# Shaping an antibody against a transthyretin-like protein

The target is a transthyretin-like family protein from the nematode Pristionchus, or possibly one domain of it. The site of interest spans several β-strands and neighboring loops.

Target sequence: MSALVSLLLLGTLLSATSGKQIRVEVRGNAACSLENKAGTWAMLELYLDKTQRGIVYFDGQYGAIELGGDFDIEEGKNVTPRVKVTHNCFSSKHEASFIITLDPTQETKEIKLPSLLDLKDLTHFSFTRV

Starting antibody Fv: VH: EVQLVESGGSVVQPGRALRLSCAASGIGSSSPLMYWVRQAPGKGLEWLGVIIGSGGTTYYADSVKGRFTISRDNSKNTLYLQMNSLRIEDTAVYYCAKPGLGRVARGNGMDVWGQGTTVTVSS VL: QSVLTQPRSVSGSPGQSVTISCTGTSSNIGNYNAVSWYQQHPGKAPKFMIYDVSKRPSGVPDRFSGSKSGNTASLIISGLQAEDEADYYCSSYTDNKHIVFGGGTQLTVL

Here is the predicted structure of the unmutated complex.
Amino acid sequence: MSALVSLLLLGTLLSATSGKQIRVEVRGNAACSLENKAGTWAMLELYLDKTQRGIVYFDGQYGAIELGGDFDIEEGKNVTPRVKVTHNCFSSKHEASFIITLDPTQETKEIKLPSLLDLKDLTHFSFTRV
Amino acid sequence: EVQLVESGGSVVQPGRALRLSCAASGIGSSSPLMYWVRQAPGKGLEWLGVIIGSGGTTYYADSVKGRFTISRDNSKNTLYLQMNSLRIEDTAVYYCAKPGLGRVARGNGMDVWGQGTTVTVSS
Amino acid sequence: QSVLTQPRSVSGSPGQSVTISCTGTSSNIGNYNAVSWYQQHPGKAPKFMIYDVSKRPSGVPDRFSGSKSGNTASLIISGLQAEDEADYYCSSYTDNKHIVFGGGTQLTVL
């Protein structure tokens, strides 16, 4: 191989950024622990940093959470999954929102929520009011 | 069963405004996701936008952003599309749509559709 | 130009199988399991045929099936019948909370 060709290959390698694709899956269950209320709902959105990838919607008192998405990340850098929850569990006239921040990761990962996500009782979750 | 019925379509001149309605009835009609979709004569489907939640959050296709506004009146179970500065290329059948009750929705399950209402923009 | 690319038309004879492709990018089909397929007969509203890539709503015959690989989704119709002659649209969720449709595919049953 000529020196010119070797220089072009080296230049390409030196300018390349290292990236990889990971998949993050979040699973669990959510509930509104009030009595049956027609017209209640919840919407959950998976973010990896600022990029939204998954959305799930359920209507009623209980719903399964299955949120997943593929993300392109810079190798060697952590990303922090977040679940934004929007719901009207307490009042059909008013929405409430909050964010659950999950453990940072660099790898493809399935995250099971540690307990039932009870929209009335968030004592088992760290969350940020929105 | 959820039913959606659009109304308000008519013939209007360019530059005018028109308001479409979508009346929802049945269980689940208070869905947090409602969509508008249109179809020009002989053309494909075009998503126009979504209203999320009780009406506080909307997203629009670039083709209508700034001219069209989606709103809802939850006490009447009615979705609205306010169309301003109408153009000839806005001539279409307009549909409202929503996801099915209790489904895991990953952003685009338009399970329930209305019959459509026709808007014609002509001089 | 549609964000999702579908063939303009496909055809088949009764009893055959056809496949309708829908090609997007990682920003839609690739990153989300949120592909839907709609059937539309002339003068009618679209009918929900497939959701979440491969699931059928109640009342849709099992001869309609869906799949995806990478950035390409497929609708497979086996055992073609005359009433399957219609336009077919794919759709997907996107990174910016939009929904995008394919340009549509006209299926002719010969």
């Amino acid at each position: 191989m000529s020196a010119l060709v070797s220089l072009l290959l080296l230049g390409t390698l030196l300018s390349a950024t290292s990236g990889k694709q990971i998949r993050v899956e979040v699973r669990g269950n959510a509930a509104c622990s009030l009595e049956n209320k027609a017209g209640t709902w919840a919407m959950l959105e998976l973010y990896l940093d600022k990029t939204q990838r998954g959305i799930v919607y359920f209507d009623g008192q209980y719903g399964a959470i299955e949120l997943g998405g593929d993300f392109d990340i810079e190798e060697g850098k952590n990303v922090t999954p977040r679940v934004k929850v929007t719901h009207n569990c307490f009042s059909s006239k008013h929405e409430a929102s909050f964010i659950i921040t999950l453990d940072p990761t660099q790898e493809t990962k399935e995250i099971k929520l540690p307990s039932l996500l009870d929209l009335k009782d968030l004592t088992h979750f760290s969350f940020t009011r929105v | 069963e959820v039913q959606l019925v659009e109304s308000g379509g008519s013939v209007v001149q360019p530059g005018r405004a028109l308001r479409l309605s979508c009346a929802a009835s049945g269980i689940g009609s208070s869905s947090p996701l409602m969509y508008w979709v249109r179809q020009a004569p002989g053309k494909g489907l075009e998503w126009l936008g979504v209203i999320i939640g009780s009406g506080g959050t909307t997203y629009y296709a670039d083709s209508v952003k700034g001219r069209f506004t989606i709103s809802r009146d939850n006490s009447k179970n009615t979705l609205y599309l306010q169309m301003n500065s109408l153009r000839i290329e806005d001539t279409a059948v307009y549909y409202c749509a929503k996801p099915g009750l209790g489904r895991v929705a990953r952003g685009n399950g338009m399970d329930v559709w209305g019959q459509g209402t026709t808007v014609t923009v002509s001089s | 130009q549609s964000v999702l690319t579908q063939p303009r038309s496909v055809s088949g004879s009764p009893g055959q199988s056809v496949t309708i492709s829908c090609t997007g990018t990682s920003s839609n089909i690739g990153n989300y399991n949120a592909v839907s397929w709609y059937q539309q007969h002339p003068g009618k509203a679209p009918k929900f045929m497939i959701y979440d890539v491969s699931k059928r709503p109640s009342g849709v015959p099992d001869r309609f099936s869906g799949s995806k690989s990478g950035n390409t989704a497929s609708l497979i119709i086996s055992g073609l019948q005359a009433e399957d002659e219609a336009d077919y649209y794919c759709s997907s969720y996107t990174d910016n909370k939009h929904i995008v449709f394919g340009g549509g595919t006209q299926l002719t049953v010969l």

Every structure and outcome here reflects how a computer model sees the interface, and none is measured in a laboratory. The prefixes H: and L: mark the antibody's heavy and light chains, and unprefixed residues belong to the target. Numbering runs sequentially along each chain.

Each step is compared with the parent sequence, the best design so far. Initially this is the starting Fv, which cannot be placed reliably on the target.

## Step 1

What does L:p.Asn31Lys/L:p.Lys97His do in CDR-L1 and CDR-L3, where neither original residue has a known partner?

Predicted affinity stays about the same, and the changes are dropped. Moving a positive charge between these loops leaves the antibody's placement uncertain.

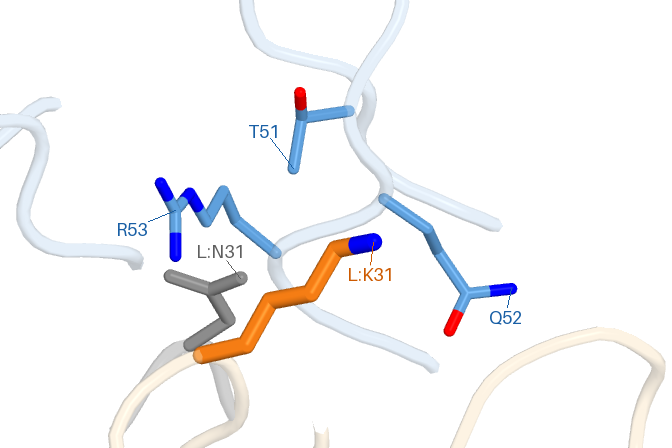
L:p.Asn31Lys near target Thr51, Gln52 and Arg53 (blue), with the old side chain gray, the new one orange and the old binder overlaid on the new pose. Only one of the repeated predictions is pictured each time, with dashes for its possible hydrogen bonds; the text goes by what most predictions agree on, which may be fewer bonds.

## Step 2

How does H:p.Gly28Ser/H:p.Leu101Ser fare, placing small hydroxyl groups in CDR-H1 and CDR-H3?

The calculation has no real preference, so the parent sequence stays. No dependable pose emerges.

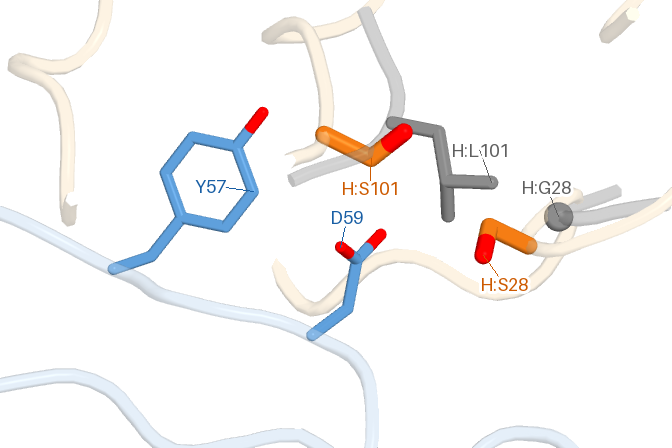
H:p.Gly28Ser/H:p.Leu101Ser with target Tyr57 and Asp59.

## Step 3

What follows from H:p.Ser30Asn/H:p.Ser54Gly/H:p.Gly100Ser, which alters all three heavy-chain CDRs?

Little difference in affinity is expected, and nothing is kept. Exchanging glycine and serine can alter loop flexibility, but the complex remains unsettled.

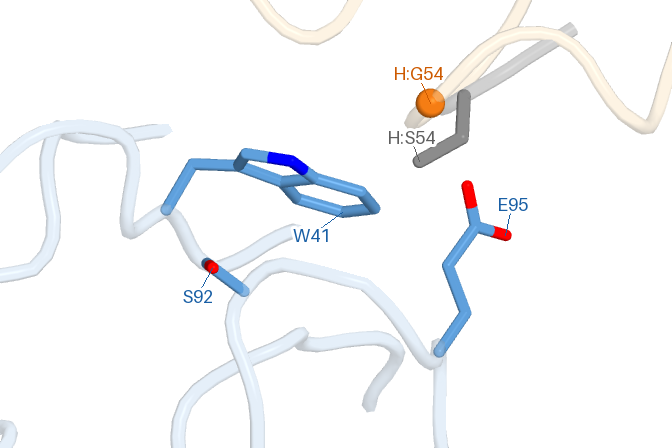
H:p.Ser54Gly with target Trp41, Ser92 and Glu95.

## Step 4

What happens when H:p.Pro32Arg/L:p.Asn31Val replaces a rigid residue in CDR-H1 and a polar one in CDR-L1?

The pair is disfavored by the calculation and discarded. Proline may help shape its loop, though there are no reliable contacts to explain the result.

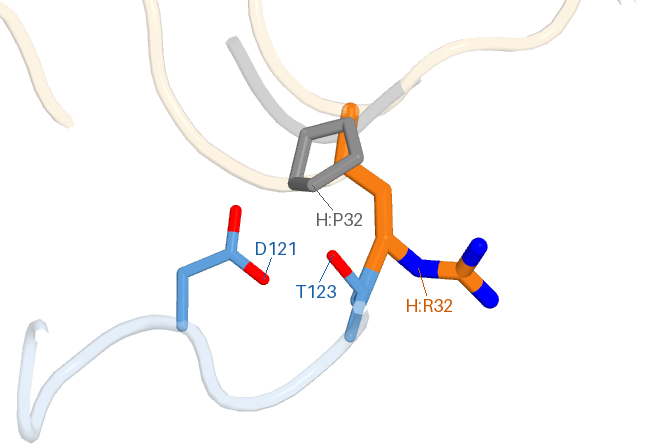
H:p.Pro32Arg with target Asp121 and Thr123, the old binder overlaid on the new pose.

## Step 5

How does H:p.Ser30Glu/H:p.Leu33Ile/L:p.Asp95Trp compare, adding an acid to CDR-H1 and a large ring system to CDR-L3?

It is expected to reduce affinity, so the parent sequence stands. With the pose still uncertain, the cause is unclear.

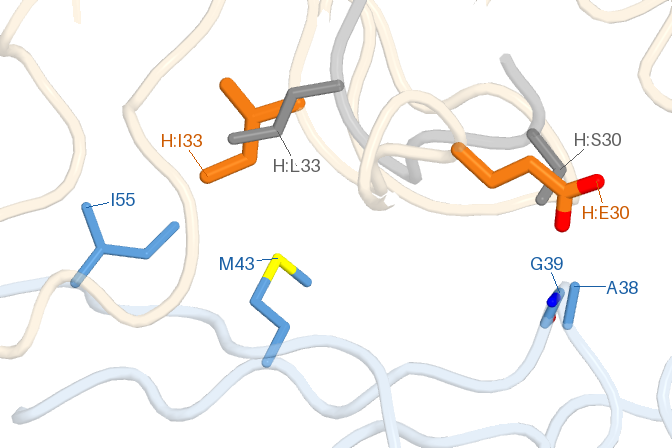
H:p.Ser30Glu/H:p.Leu33Ile with target Ala38, Gly39, Met43 and Ile55.

## Step 6

What comes of enlarging two small CDR-H3 residues through H:p.Gly102Lys/H:p.Ala105Ile?

Computed affinity is essentially unchanged. The added bulk brings no trustworthy placement, and neither change is retained.

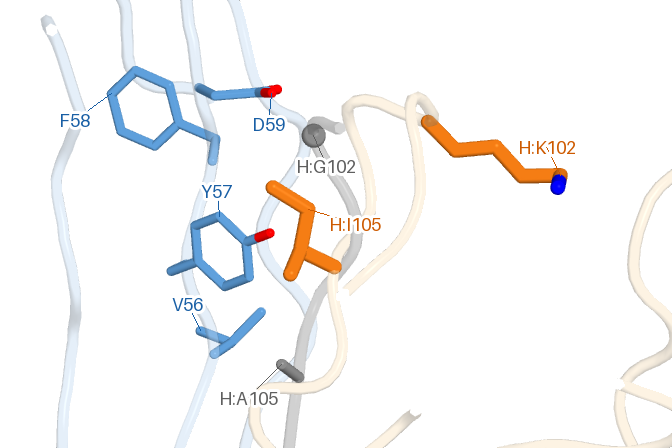
H:p.Gly102Lys/H:p.Ala105Ile with target Val56, Tyr57, Phe58 and Asp59, the old binder overlaid on the new pose.

## Step 7

What is the effect of making CDR-L3 more aromatic with L:p.Tyr93Trp/L:p.Asp95Tyr?

The calculation rates it about level with the parent sequence, which stays. L:Trp93 only grazes Gln52 and L:Tyr95 finds no consistent partner, so the rings probably bury little target surface.

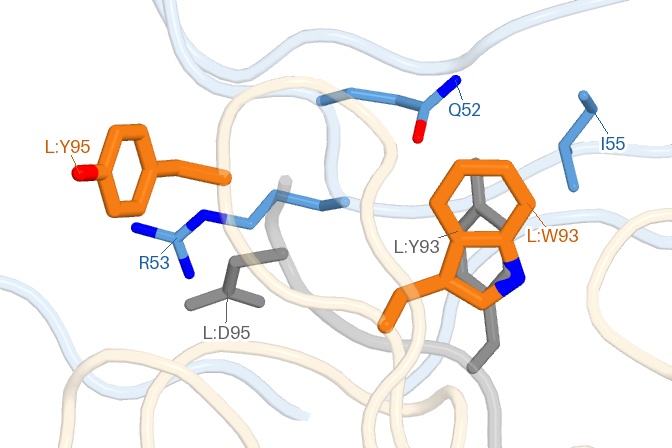
L:p.Tyr93Trp/L:p.Asp95Tyr with target Gln52, Arg53 and Ile55.

## Step 8

Where does H:p.Ser31Gln/L:p.Gly30Asp lead, replacing a small residue in each chain's first CDR?

This step is expected to reduce affinity and is set aside. The pose is too uncertain to show why.

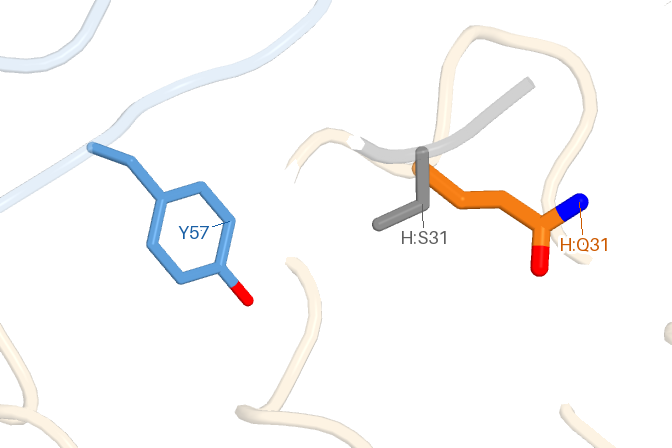
H:p.Ser31Gln with target Tyr57.

## Step 9

What does H:p.Ser30Thr/H:p.Leu101Arg/H:p.Asn108Tyr do at three positions with no established contacts?

It is favored by the calculation and becomes the parent sequence. A defined pose appears: H:Thr30 rests on Gly39, H:Arg101 forms a salt bridge with Asp59, and H:Tyr108 lies against Gly54 and Ile55. Glycine leaves its backbone open to a flat ring, so tyrosine plausibly suits this spot, while the charge pair may help orient CDR-H3. The three contributions cannot be separated.

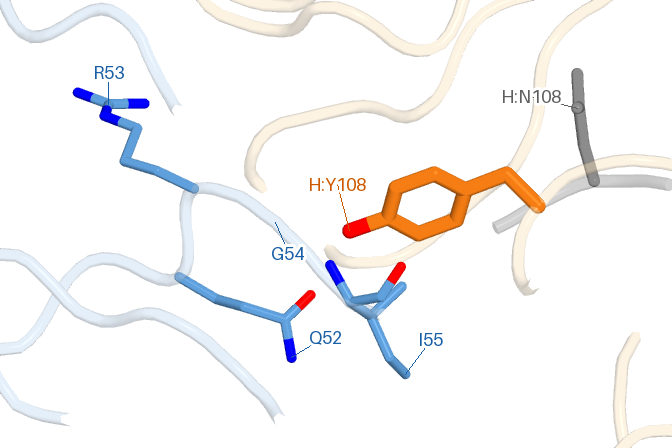
H:p.Asn108Tyr with target Gln52, Arg53, Gly54 and Ile55.

## Step 10

H:Arg101 forms a salt bridge with Asp59, and L:Asp95 another with Arg53. What happens with H:p.Arg101Asn/L:p.Asp95Lys?

Affinity is expected to hold roughly steady, and the parent sequence is kept. H:Asn101 hydrogen-bonds to Asp59, while L:Lys95 has no lasting contact. The two salt bridges may be worth little here, perhaps because pairing charges costs them favorable contact with water, or the new hydrogen bond may compensate.

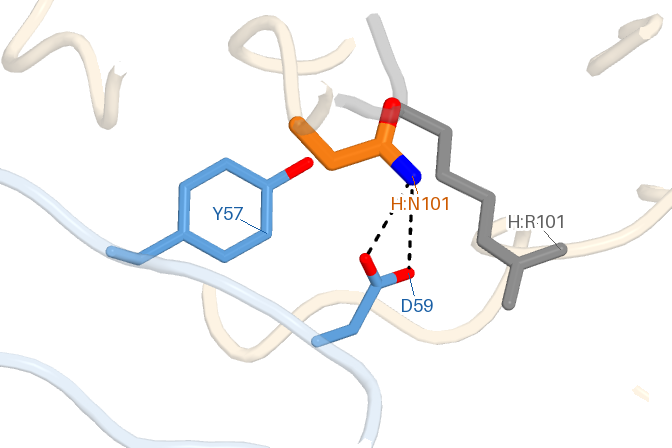
H:p.Arg101Asn with target Tyr57 and Asp59.

## Step 11

H:Ser31 brushes Tyr57, and H:Ile52 in CDR-H2 sits against Met43. How does H:p.Ser31Asp/H:p.Ile52Leu fare?

Disfavored by the calculation, the pair is dropped. The antibody loses its reliable placement. An acid at H:31 may be unwelcome near Asp59, or leucine's different branching may fit Met43 less well.

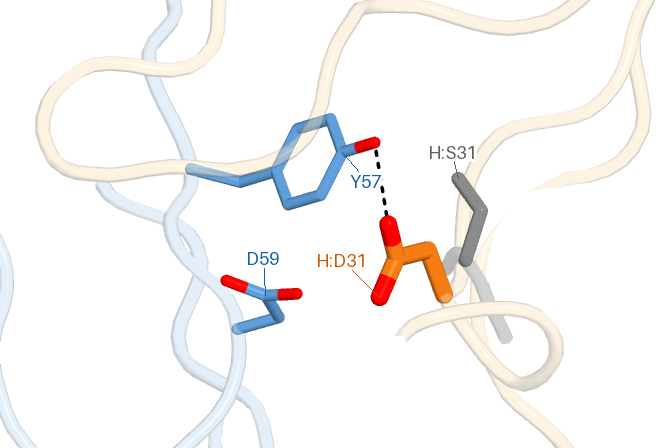
H:p.Ser31Asp with target Tyr57 and Asp59.

## Step 12

The backbone of H:Gly100 hydrogen-bonds to Tyr57, while H:Val104 just reaches Ala64. What results from H:p.Gly100Glu/H:p.Val104Ala?

This step is expected to enhance affinity greatly, and both changes enter the parent sequence. The pose shifts. H:Ala104 settles against Val56 and Leu67, whereas H:Glu100 only skims Tyr57. That tyrosine gains hydrogen bonds from H:Lys98 and the backbones of H:Pro99 and H:Arg101, although H:Ala105 leaves it and H:Tyr108 stops packing on Gly54.

The benefit probably comes from reseating CDR-H3 as a whole. The smaller alanine may allow a closer approach, and glutamate may influence loop shape, but neither is tested alone.

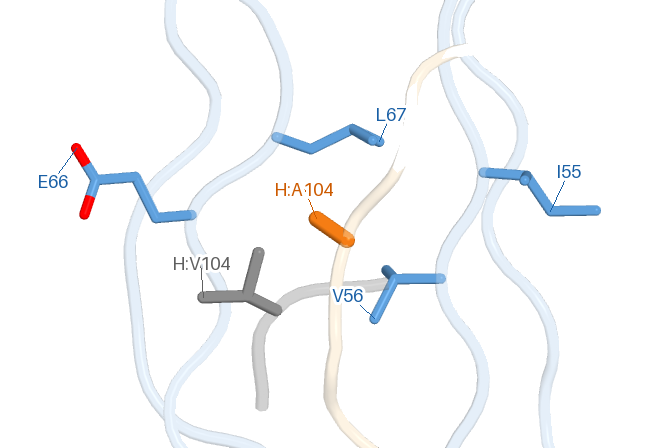
H:p.Val104Ala with target Ile55, Val56, Glu66 and Leu67, the old binder overlaid on the new pose.

## Step 13

H:Ser54 touches and hydrogen-bonds to Glu95, H:Gly102 pairs backbone to backbone with Tyr57, and L:Tyr93 lightly meets Gln52. What does H:p.Ser54Thr/H:p.Gly102Trp/L:p.Tyr93Phe do?

The combination is strongly disfavored by the calculation, leaving the parent sequence in place. H:Thr54 preserves the Glu95 contacts, and L:Phe93 leans on Gln52. H:Trp102 covers Val56 to Phe58 and Gly63 to Ile65, but its backbone bond to Tyr57 is missing. Elsewhere, L:Asn33 gains a hydrogen bond to Asp70, while H:Arg106 leaves Asp70 and Phe71 and approaches Arg23.

The broken backbone pairing and repulsion between the arginines could outweigh the added packing, though no single change can be blamed.

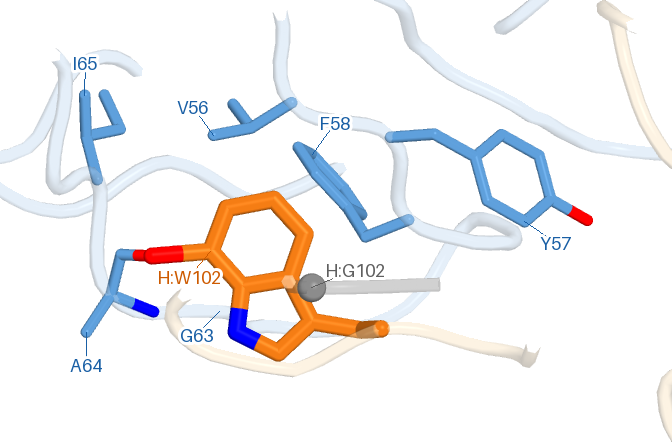
H:p.Gly102Trp with target Val56, Tyr57, Phe58, Gly63, Ala64 and Ile65.

## Step 14

H:Gly102 has its backbone bond to Tyr57, and L:Lys97 has no regular partner. What is the outcome of H:p.Gly102Trp/L:p.Lys97Tyr?

Together they are expected to enhance affinity, and both are carried forward. This time H:Trp102 keeps the backbone bond while spreading over Phe58 and Gln61 to Ile65. L:Tyr97 packs against Glu45 and Gln52 and hydrogen-bonds to both, and H:Gly107 gains backbone pairing with Ile55. H:Ala104 loses Val56, and H:Arg106 again loses Asp70 and Phe71.

Since tryptophan also appears in step 13, its effect seems to depend on context, perhaps on whether the backbone pairing survives. L:Tyr97, offering both a ring and a hydroxyl to a polar patch, could also account for much of the gain.

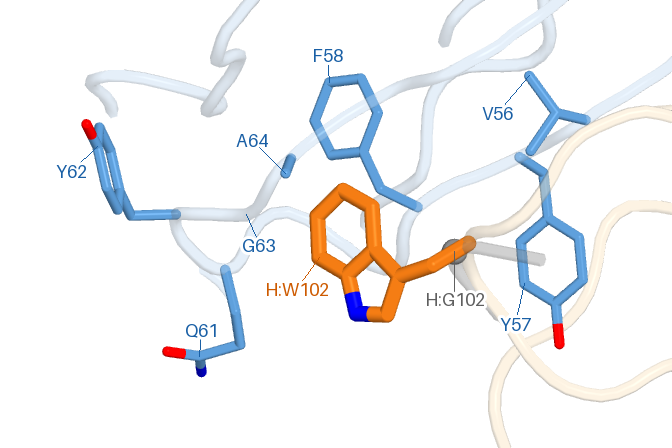
H:p.Gly102Trp with target Val56 to Phe58 and Gln61 to Ala64.

## Step 15

H:Glu100 scarcely contacts Tyr57. H:Arg101 lies along Tyr57 and Asp59, making a backbone hydrogen bond to the former and a salt bridge with the latter. How does H:p.Glu100Met/H:p.Arg101Phe compare?

It is expected to reduce affinity sharply and is not adopted. In a shifted pose, H:Phe101 retains only the packing. H:Met100 gains a backbone bond to Tyr57 and some packing appears elsewhere, but Tyr57 loses its hydrogen bonds with H:Lys98 and H:Trp102 and its contact with H:Ser31. Replacing both charged residues with hydrophobic ones apparently disturbs the polar network seating CDR-H3.

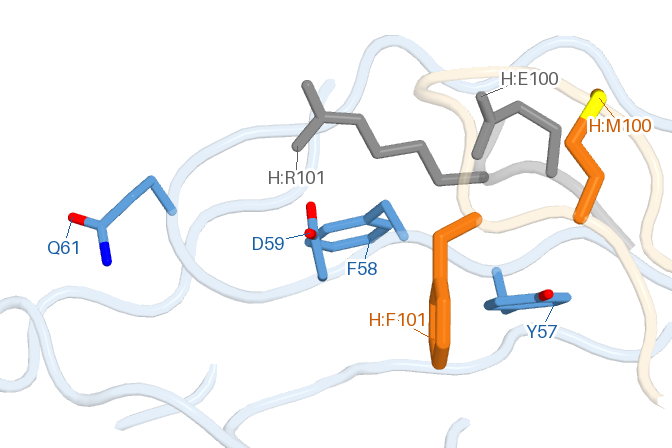
H:p.Glu100Met/H:p.Arg101Phe with target Tyr57, Phe58, Asp59 and Gln61.

## Step 16

H:Gly28 makes glancing contact with Tyr57 and Asp59, as H:Glu100 does with Tyr57. What follows from H:p.Gly28Arg/H:p.Glu100Ile?

These changes are heavily disfavored by the calculation and discarded. H:Arg28 merely brushes Asp59, and H:Ile100 only grazes Tyr57. L:Tyr32 gains packing on Arg53, but H:Trp102 loses Tyr62, and the backbone bonds from H:Arg101 to Tyr57 and L:Asn31 to Arg53 disappear. The harm looks indirect: either original residue may support a loop conformation that other contacts need.

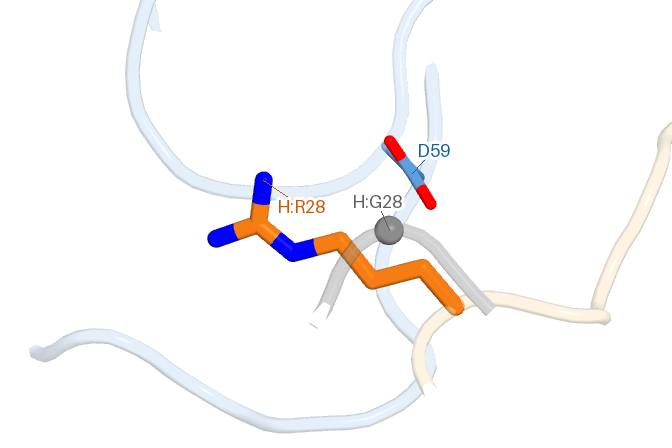
H:p.Gly28Arg with target Asp59.

## Step 17

H:Gly28 skims Tyr57 and Asp59, H:Arg106 just reaches Ile55, and L:Tyr97 packs against and hydrogen-bonds to Glu45 and Gln52. What does H:p.Gly28Ile/H:p.Arg106Leu/L:p.Tyr97Phe bring?

The trio is expected to reduce affinity by a wide margin, so the parent sequence stands. H:Ile28 finds no stable partner, and H:Leu106 rests on Gly54 and Ile55. L:Phe97 touches Glu45, Gln52 and Ile55 but, lacking a hydroxyl, forfeits the hydrogen bonds. H:Glu100 and L:Tyr32 gain contacts, while H:Ser31 and H:Lys98 lose theirs with Tyr57 and H:Leu33 leaves Ile55. The missing hydroxyl is a plausible cause, as is the loss of H:Gly28, shared with step 16.

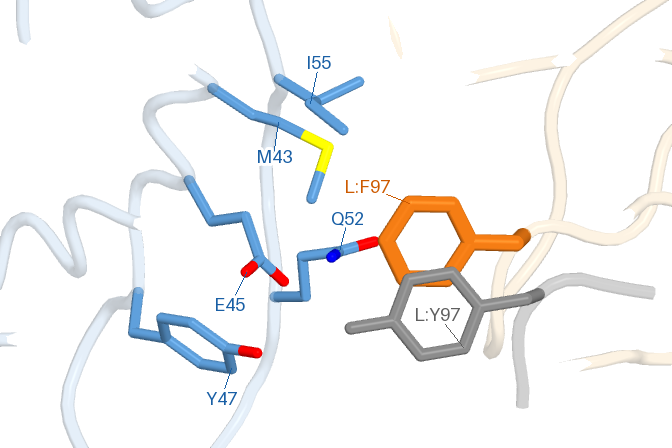
L:p.Tyr97Phe with target Met43, Glu45, Tyr47, Gln52 and Ile55.

## What this target wants

The best design comes from step 14 and carries H:p.Ser30Thr/H:p.Gly100Glu/H:p.Leu101Arg/H:p.Gly102Trp/H:p.Val104Ala/H:p.Asn108Tyr/L:p.Lys97Tyr. It is strongly favored by the calculation over the start, with moderate confidence in the predicted interface.

Final sequence: VH: EVQLVESGGSVVQPGRALRLSCAASGIGSTSPLMYWVRQAPGKGLEWLGVIIGSGGTTYYADSVKGRFTISRDNSKNTLYLQMNSLRIEDTAVYYCAKPERWRAARGYGMDVWGQGTTVTVSS VL: QSVLTQPRSVSGSPGQSVTISCTGTSSNIGNYNAVSWYQQHPGKAPKFMIYDVSKRPSGVPDRFSGSKSGNTASLIISGLQAEDEADYYCSSYTDNYHIVFGGGTQLTVL

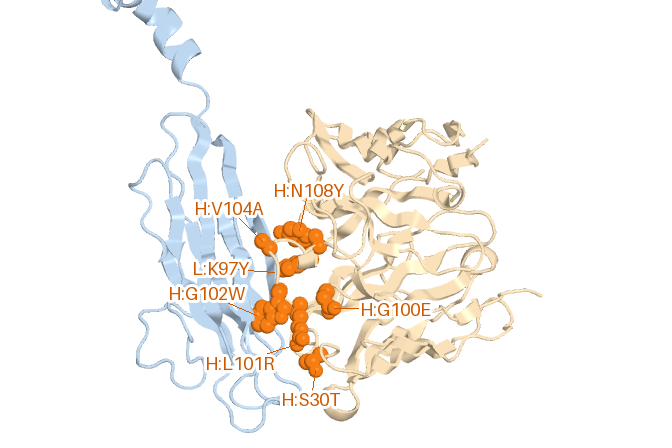
The final complex, with the target pale blue, the binder pale orange and side chains that differ from the start as orange spheres.

The predictions favor a CDR-H3 laid along the target strand from Gln52 to Phe58. H:Trp102 and H:Gly107 pair with its backbone, and H:Lys98, H:Pro99 and H:Arg101 hydrogen-bond to Tyr57. Alongside, the nonpolar H:Pro32, H:Leu33 and H:Ile52 gather around Met43.

The favored side chains are tyrosine at H:108 over Gly54 and Ile55, tryptophan at H:102 provided its backbone bond survives, and tyrosine at L:97 facing Glu45 and Gln52. They are accompanied by glutamate at H:100, a small residue at H:104 and a polar partner for Asp59 at H:101. Because the changes come in groups, each preference is an inference.

The predictions argue against hydrophobic replacements at H:100 and H:101, bulky residues at H:28, larger polar residues at H:31 and removal of the L:Tyr97 hydroxyl. Above all, they favor added packing that leaves the hydrogen bonds around Tyr57 intact.